Reshaping a nanobody against a bacterial GIY-YIG protein

The surface this nanobody covers is a stretch of beta strands, flanked by parts of two helices and by both ends of the target chain. It mixes hydrophobic side chains with charged and polar ones. The target is a bacterial GIY-YIG domain-containing protein, and the binder is a single antibody domain of 118 residues.

Target sequence: MVESNWKLYMIRCGNGHLYTGVTTDIERRLKEHQAGGIKAAKFLRGKGPLALAYCENVGNRSEALKREIRVKKLSRQQKLLMIAEANA

Starting binder: QVKLEESGGGLVQAGGSLRLSCAASGSTSSINIAGWFRQAPGKEREFVADIFVRGGRTYYADSVKGRFTIYRDNYKNTVYLQMNSLKPEDTAVYYCNAISFRLAKEYWGQGTQVTVSS

Co-folded model of the target and the binder:
């Protein structure tokens, strides 16, 4: 695994819910979630279509996990602001 | 579909400066983030800096904060990395990187060598 290539991302579900995660490989991870198998997050199963709404590079795994905790505690409105600024 | 070409690498003495360029071509309107990673000999590739294309917000690895500046020329679809106060530990191959949210794709350039002599 590449030590410093961790990303924080958010997925928009078909019902509009937002899912926050971390990964070293966004293309692979989104495909795993979209496939809906054992590698997909339980939260996302059956909630397609899934789209990558947000991504940011974080660095090492420790920092990515800390960032994930902080972002998961944000309100939906705060997460939507992050998405809007990244897609402006 | 997106091609990234780096330039501006070279040999420089410690304390010196270099500016790297990354020119993007192809379906560049889909790119949300562009940035730089580096890989020193025998080490894993590490994040250096990136910029959100439309919003302009930047992020830096702690090891380069205050010394490196990332910026973009919207006219030329080019991202720059201004590297000041260079140190021997900055010696690495520097790779341009881009991410498209819509396509969920990550793109890489071929790399440019930066060597900082003491």
């Amino acid at each position: 695994m590449v030590e410093s290539n961790w990303k924080l991302y958010m997925i928009r579900c078909g019902n509009g819910h937002l899912y926050t995660g971390v990964t070293t490989d966004i293309e692979r991870r989104l495909k795993e979630h979209q496939a809906g198998g054992i590698k997909a997050a339980k939260f996302l199963r059956g909630k397609g279509p899934l789209a990558l709404a947000y991504c940011e590079n974080v660095g090492n795994r420790s920092e990515a996990l800390k960032r994930e905790i902080r972002v998961k505690k944000l309100s939906r409105q705060q997460k939507l602001l992050m998405i809007a600024e990244a897609n402006a | 579909q997106v091609k990234l070409e780096e330039s501006g690498g070279g040999l420089v003495q410690a304390g010196g400066s270099l500016r790297l360029s990354c020119a993007a071509s192809g379906s560049t309107s889909s790119i949300n983030i562009a940035g730089w990673f580096r890989q020193a000999p025998g080490k894993e590739r590490e994040f250096v800096a990136d910029i959100f294309v439309r919003g302009g917000r930047t992020y830096y690895a702690d090891s380069v904060k205050g010394r490196f500046t990332i910026y973009r020329d919207n006219y030329k679809n080019t991202v720059y990395l201004q590297m000041n106060s260079l140190k021997p530990e900055d010696t690495a191959v520097y790779y341009c990187n881009a991410i498209s949210f819509r396509l969920a794709k990550e793109y890489w350039g071929q790399g440019t060598q930066v060597t900082v002599s003491s």

The structures and outcomes here are all computed predictions, with no experimental test behind them. Residues are numbered sequentially along each chain, not by an antibody scheme.

At the start, the binder's CDR3 loop sets F101 between a target strand and the last helix, and forms salt bridges from K105 to target E27 and from E106 to target K7. In CDR2, R57 pairs with target E85, while framework residues F37 and F47 rest against target N57. Each candidate makes one or two swaps in the template, the best design so far, and is compared with it.

In which direction does F101M push predicted binding? Sharply downward. The binder's phenylalanine lies against target L52, A53, Y54, C55, A86 and N87, and with methionine there the binder has no reliable placement. Methionine is also hydrophobic, but it is narrow and flexible, so this patch probably needs the broad face of a ring. The template keeps F101.

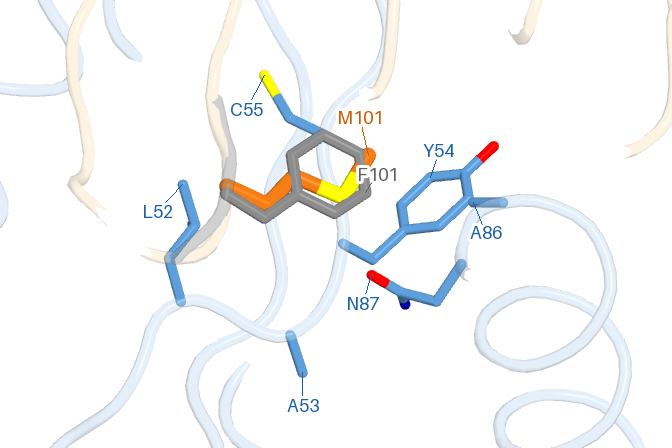
F101M beside target L52, A53, Y54, C55, A86 and N87, with the old side chain gray, the new one orange and target residues blue. These views use one predicted model apiece and draw its polar contacts as dashes; the text goes by what most predictions agree on, which may be fewer bonds.

What does R57P/I99F do to the binder's predicted affinity? It lowers it severely. Binder R57 had paired with target E85 and binder I99 had leaned on target K7, but now no convincing complex emerges. Proline removes a charge and constrains CDR2, while phenylalanine adds bulk to CDR3. Either could be responsible, and neither is kept.

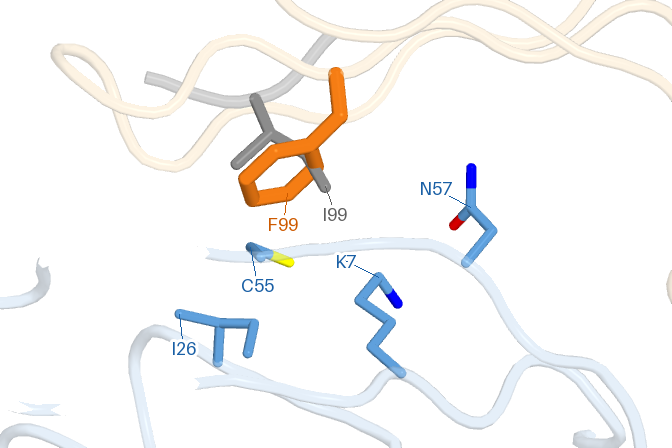
I99F with target K7, I26, C55 and N57.

Is the binder predicted to bind better with G55S/I99M? Yes, better. Binder M99 keeps the contact with target K7 and also reaches C55, perhaps because an unbranched chain can bend into the space. In CDR2, serine only grazes target E85, as glycine did, though nearby binder R57 now rests against that glutamate. The credit cannot be divided, and both swaps enter the template.

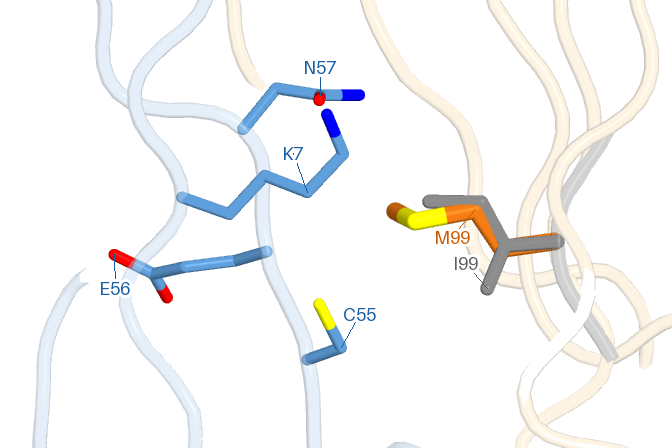
I99M with target K7, C55, E56 and N57.

Which way does E106N move predicted binding? Nowhere much; it stays put. The salt bridge to target K7 goes, and the asparagine only brushes target K7, I26 and E27. Binder A104 settles against target L52, while binder R57 stops packing against E85. The bridge seems dispensable, or its loss is offset. The template is unchanged.

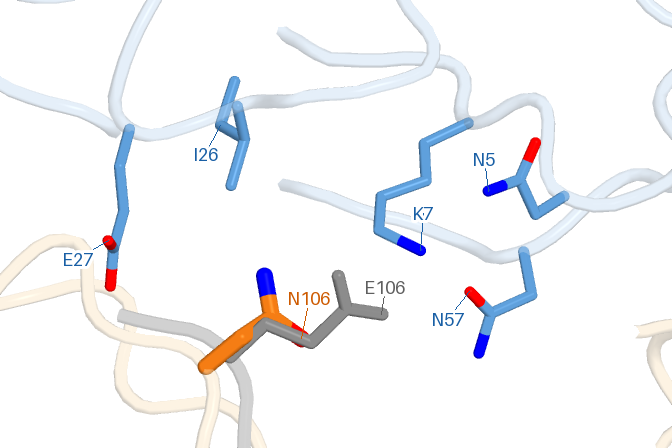
E106N with target N5, K7, I26, E27 and N57.

What does R57H do to the modelled affinity? It lowers it a great deal. The CDR2 arginine both lay against target E85 and paired with its charge, whereas the histidine version cannot be placed with confidence. Histidine is shorter and mostly uncharged, so it plausibly lacks both the reach and the attraction. R57 stays.

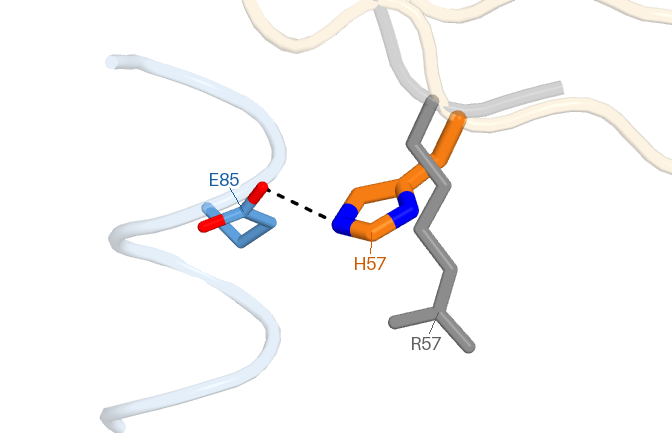
R57H with target E85.

Does I33T improve predicted binding? Yes, it does. This CDR1 position only skims target C55 with either side chain, and the one gain elsewhere is that binder F101 renews its contact with target A53. The contacts do little to explain the result, though a smaller, more polar residue might let the loops settle differently. T33 joins the template.

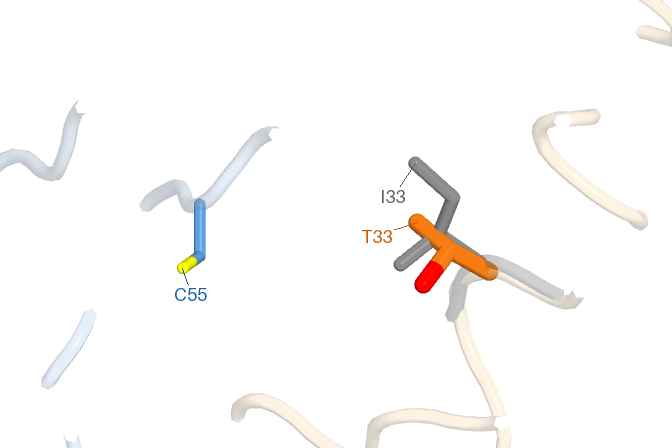
I33T with target C55.

In which direction does F52L/E106R push computed binding? Far downward. In CDR2, leucine keeps the contact with target A86 but trades Y54 for E85. In CDR3, arginine pairs with target E3, yet puts a positive charge beside target K7, which glutamate had attracted. Binder M99 also shifts from target K7 to I26, and binder K105 loses its bridge to E27. Repulsion is a plausible contributor, but the swaps cannot be judged separately, and both are dropped.

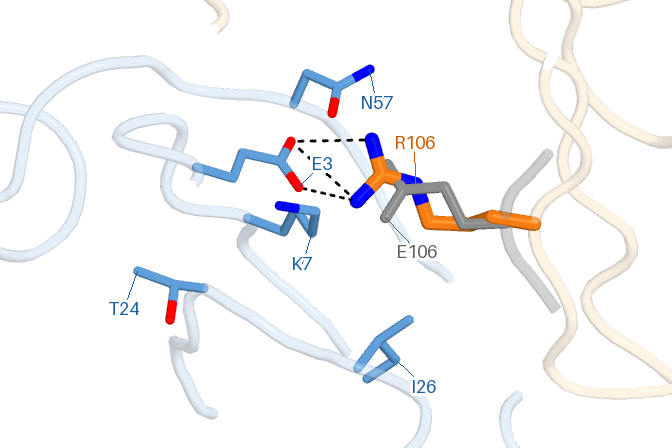
E106R with target E3, K7, T24, I26 and N57.

What does E106P do to the expected affinity? It lowers it. Proline rests against target E27 in place of the bridge to K7. Binder M99 and A104 gain contacts with target I26 and L52, but M99 leaves target C55 and binder F37 leaves target N5. Since asparagine gave up the same bridge harmlessly, proline's constraint on the backbone is the likelier problem. E106 remains.

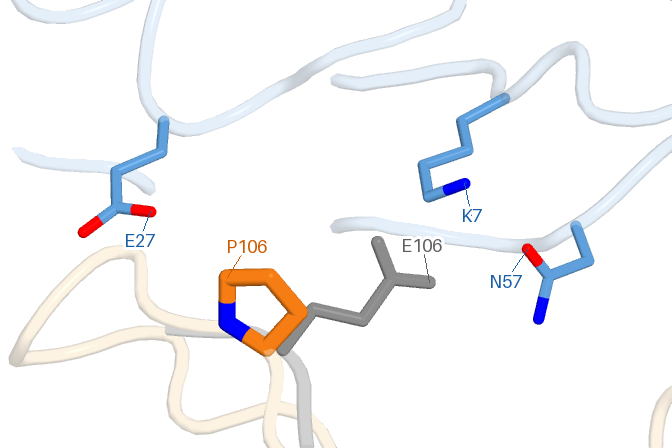
E106P with target K7, E27 and N57.

Is the binder expected to hold the target better with F101Q/A104D? No, much worse, and no dependable bound arrangement is found. Glutamine replaces the binder's central ring with a polar chain, and aspartate puts a negative charge where alanine lightly met target I26, E27, L30 and L52. Both look unfavorable, although the earlier methionine result suggests that losing the ring could be enough. Neither swap is kept.

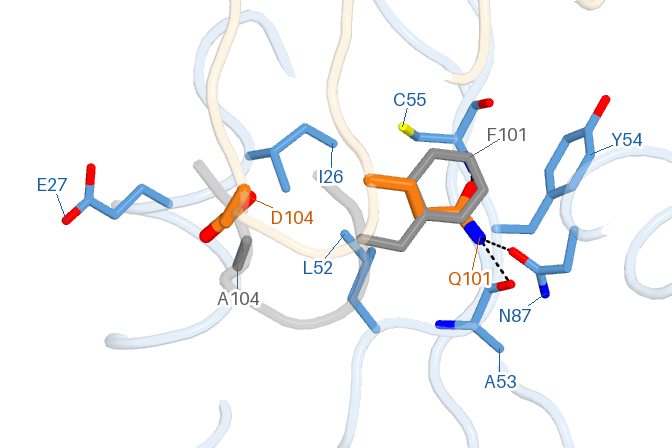
F101Q/A104D with target I26, E27, L52, A53, Y54, C55 and N87.

Which way does F52R move predicted binding? Upward. The CDR2 phenylalanine had simply rested against target Y54 and A86. Arginine keeps the A86 contact, hydrogen bonds to target Y54 and the backbone of C55, and takes over the salt bridge to target E85 from binder R57. Binder S55 now hydrogen bonds to E85 too. A long chain with a charged, hydrogen-donating tip appears well suited to this partly polar spot, and R52 enters the template.

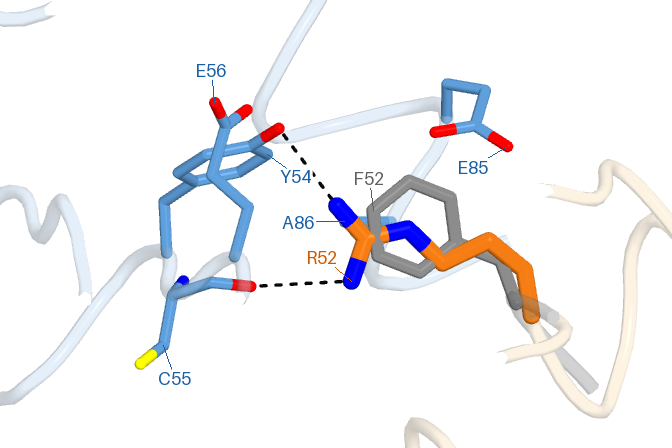
F52R with target Y54, C55, E56, E85 and A86.

What does K105G do to the computed affinity? It lowers it. The CDR3 lysine's salt bridge to target E27 disappears, and glycine hardly reaches that residue. Binder E106 gains a backbone hydrogen bond with E27, apparently too little to compensate. Both the lost charge and a floppier loop could matter, and the template keeps K105.

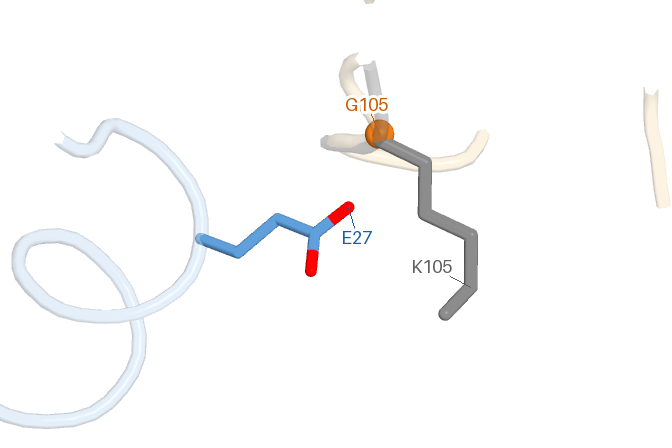
K105G with target E27.

Is predicted binding better with T28I? No, about the same. Neither threonine nor isoleucine at this CDR1 position makes lasting contact with the target, so the added hydrophobic surface presumably has nothing to cover. Binder R57 slips off target E85 at no evident cost. The swap is not carried forward.

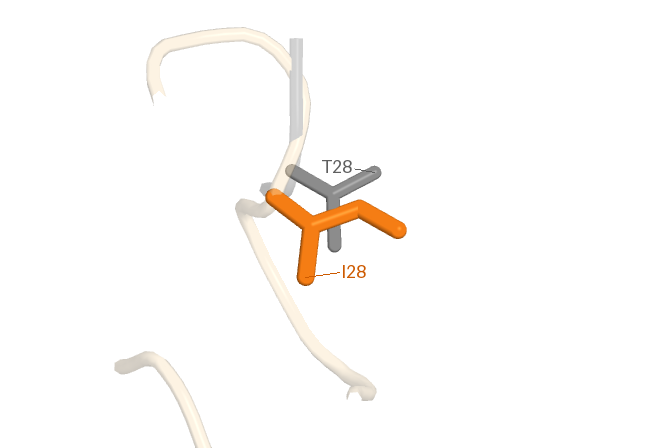
T28I, with no target residue close enough to draw.

In which direction does K105N push modelled binding? Downward. Asparagine is shorter than lysine and neutral, and the bridge to target E27 dwindles to a glancing contact. Binder E44 gains a hydrogen bond to target S4, while binder R57 leaves target E85. With both glycine and asparagine falling short, the charge pair looks like the important feature, and K105 stays.

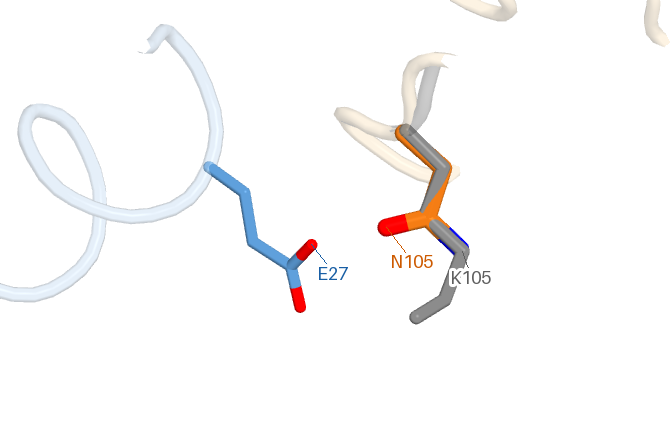
K105N with target E27.

What does D50Q/R54M do to predicted affinity? It lowers it. In CDR2, glutamine keeps aspartate's hydrogen bond to target N57 and adds one to its backbone, while methionine lies against target A88 as arginine did. Elsewhere, binder R57 and E106 lose their packing against target E85 and K7. These contacts do not single out a cause, but they show that an extra hydrogen bond need not bring a gain. Both swaps are left out.

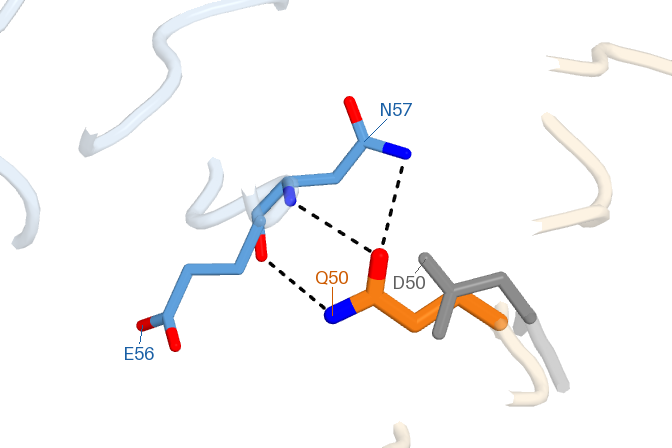
D50Q with target E56 and N57.

Does R52F/Y59S give better computed binding? No, about the same. Phenylalanine returns to lying against target Y54 and A86, giving up arginine's polar contacts, and binder S55 loses its hydrogen bond to target E85. Binder position 59 goes from grazing E85 to no lasting contact. Since F52R helped earlier, Y59S may offset its reversal, but the contacts do not show how. The template retains R52 and Y59.

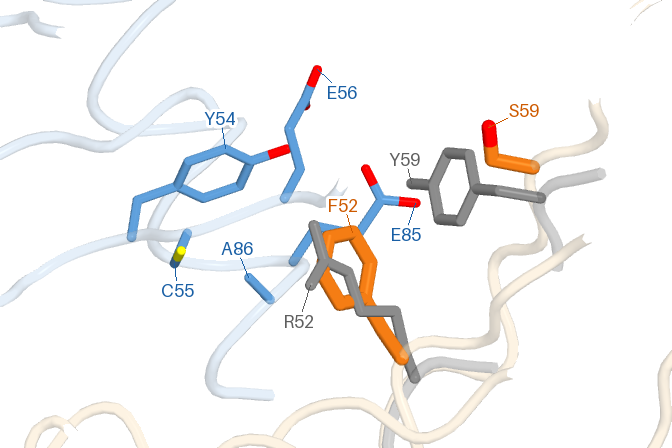
R52F/Y59S with target Y54, C55, E56, E85 and A86.

Which way does F101Y move expected binding? Downward. Tyrosine covers much the same target patch as phenylalanine and adds a hydrogen bond to the backbone of target C55. However, binder M99 loses its contact with C55, and binder E106 no longer packs against target K7. Making room for the hydroxyl may disturb the rest of CDR3. The penalty is milder than for losing the ring, but F101 stays.

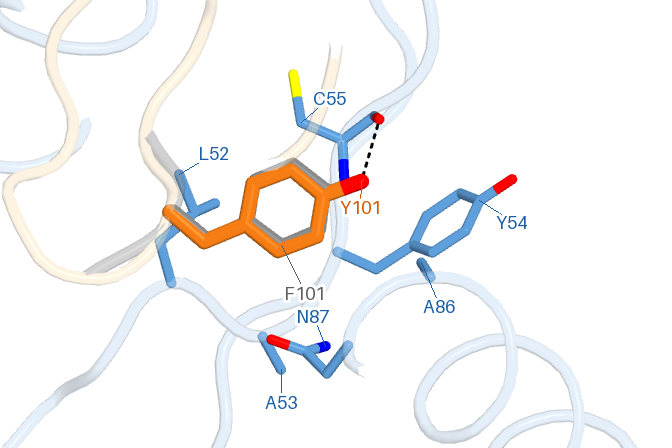
F101Y with target L52, A53, Y54, C55, A86 and N87.

What does S55Y/S100V do to the modelled affinity? It lowers it. Tyrosine leans on target E85 where serine had hydrogen bonded, and that glutamate's salt bridge moves from binder R52 back to R57. In CDR3, valine loses serine's faint contact with target L52. Disruption around E85 is a reasonable suspect, though valine may contribute. Neither swap is adopted.

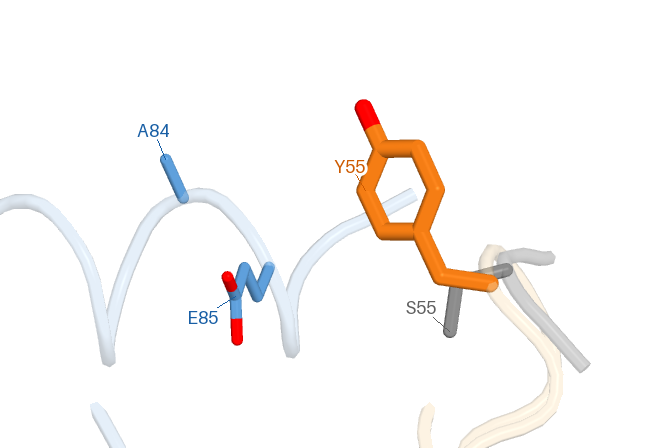
S55Y with target A84 and E85.

Is the binder predicted to bind better with S55F? No, worse. Phenylalanine cannot make serine's hydrogen bond to target E85 and lies against target A88 instead. Again the E85 salt bridge passes from binder R52 to R57. Seeing this with a single swap strengthens the inference that a bulky ring here upsets the polar network. S55 remains.

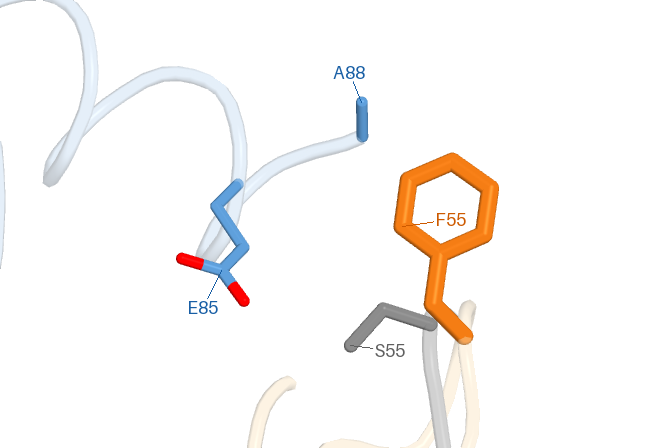
S55F with target E85 and A88.

In which direction does N32K push predicted binding? Downward. The CDR1 asparagine hydrogen bonds to target N87 and the backbone of A86, whereas lysine merely rests against N87. Binder A104 gains a contact with target L30, but a short amide seems to fit this helix end better than a long, charged chain. The template keeps N32.

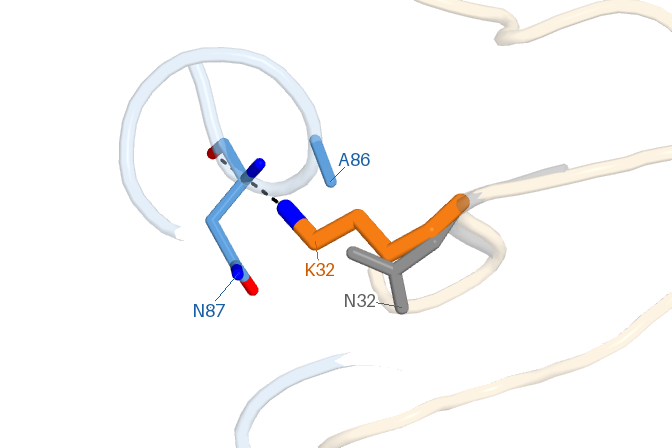
N32K with target A86 and N87.

The best design is therefore the template carrying I33T/F52R/G55S/I99M. It is predicted to bind far better than the starting nanobody, and its interface is modelled with confidence.

Final binder: QVKLEESGGGLVQAGGSLRLSCAASGSTSSINTAGWFRQAPGKEREFVADIRVRSGRTYYADSVKGRFTIYRDNYKNTVYLQMNSLKPEDTAVYYCNAMSFRLAKEYWGQGTQVTVSS

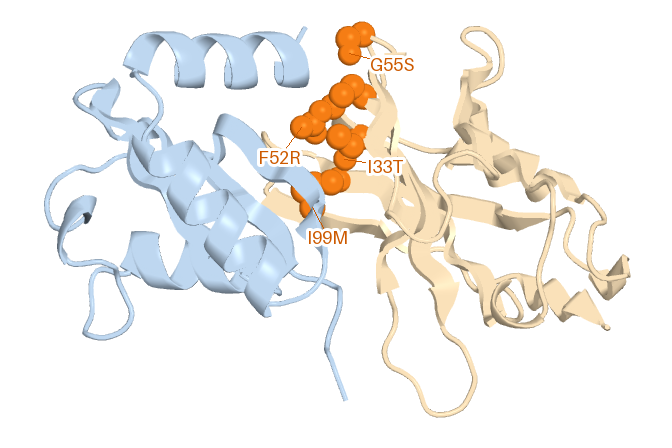
The whole final complex, with the target pale blue, the binder pale orange and the side chains that differ from the start as orange spheres.

Against this target, the predictions favor a phenylalanine at binder position 101, covering target L52, Y54, C55, A86 and N87. Around target E85, they favor arginine at binder position 52, a small hydrogen-bonding serine at 55 and a retained arginine at 57. They also favor asparagine at 32 for the end of the target's last helix and lysine at 105 for target E27. Methionine at 99 reaches target K7 and C55, though its benefit is seen only together with S55, and threonine at 33 helps for unclear reasons. Binder F37, F47 and D50 gather around target N57, but none is tested alone.

The predictions tolerate isoleucine at binder position 28 and asparagine at 106. They argue against proline at 106, and possibly against a positive charge there beside target K7. The other changes to avoid are removing the ring at 101 or adding a hydroxyl to it, placing bulky aromatics at 55, putting histidine at 57 or lysine at 32, and taking the charge away from 105.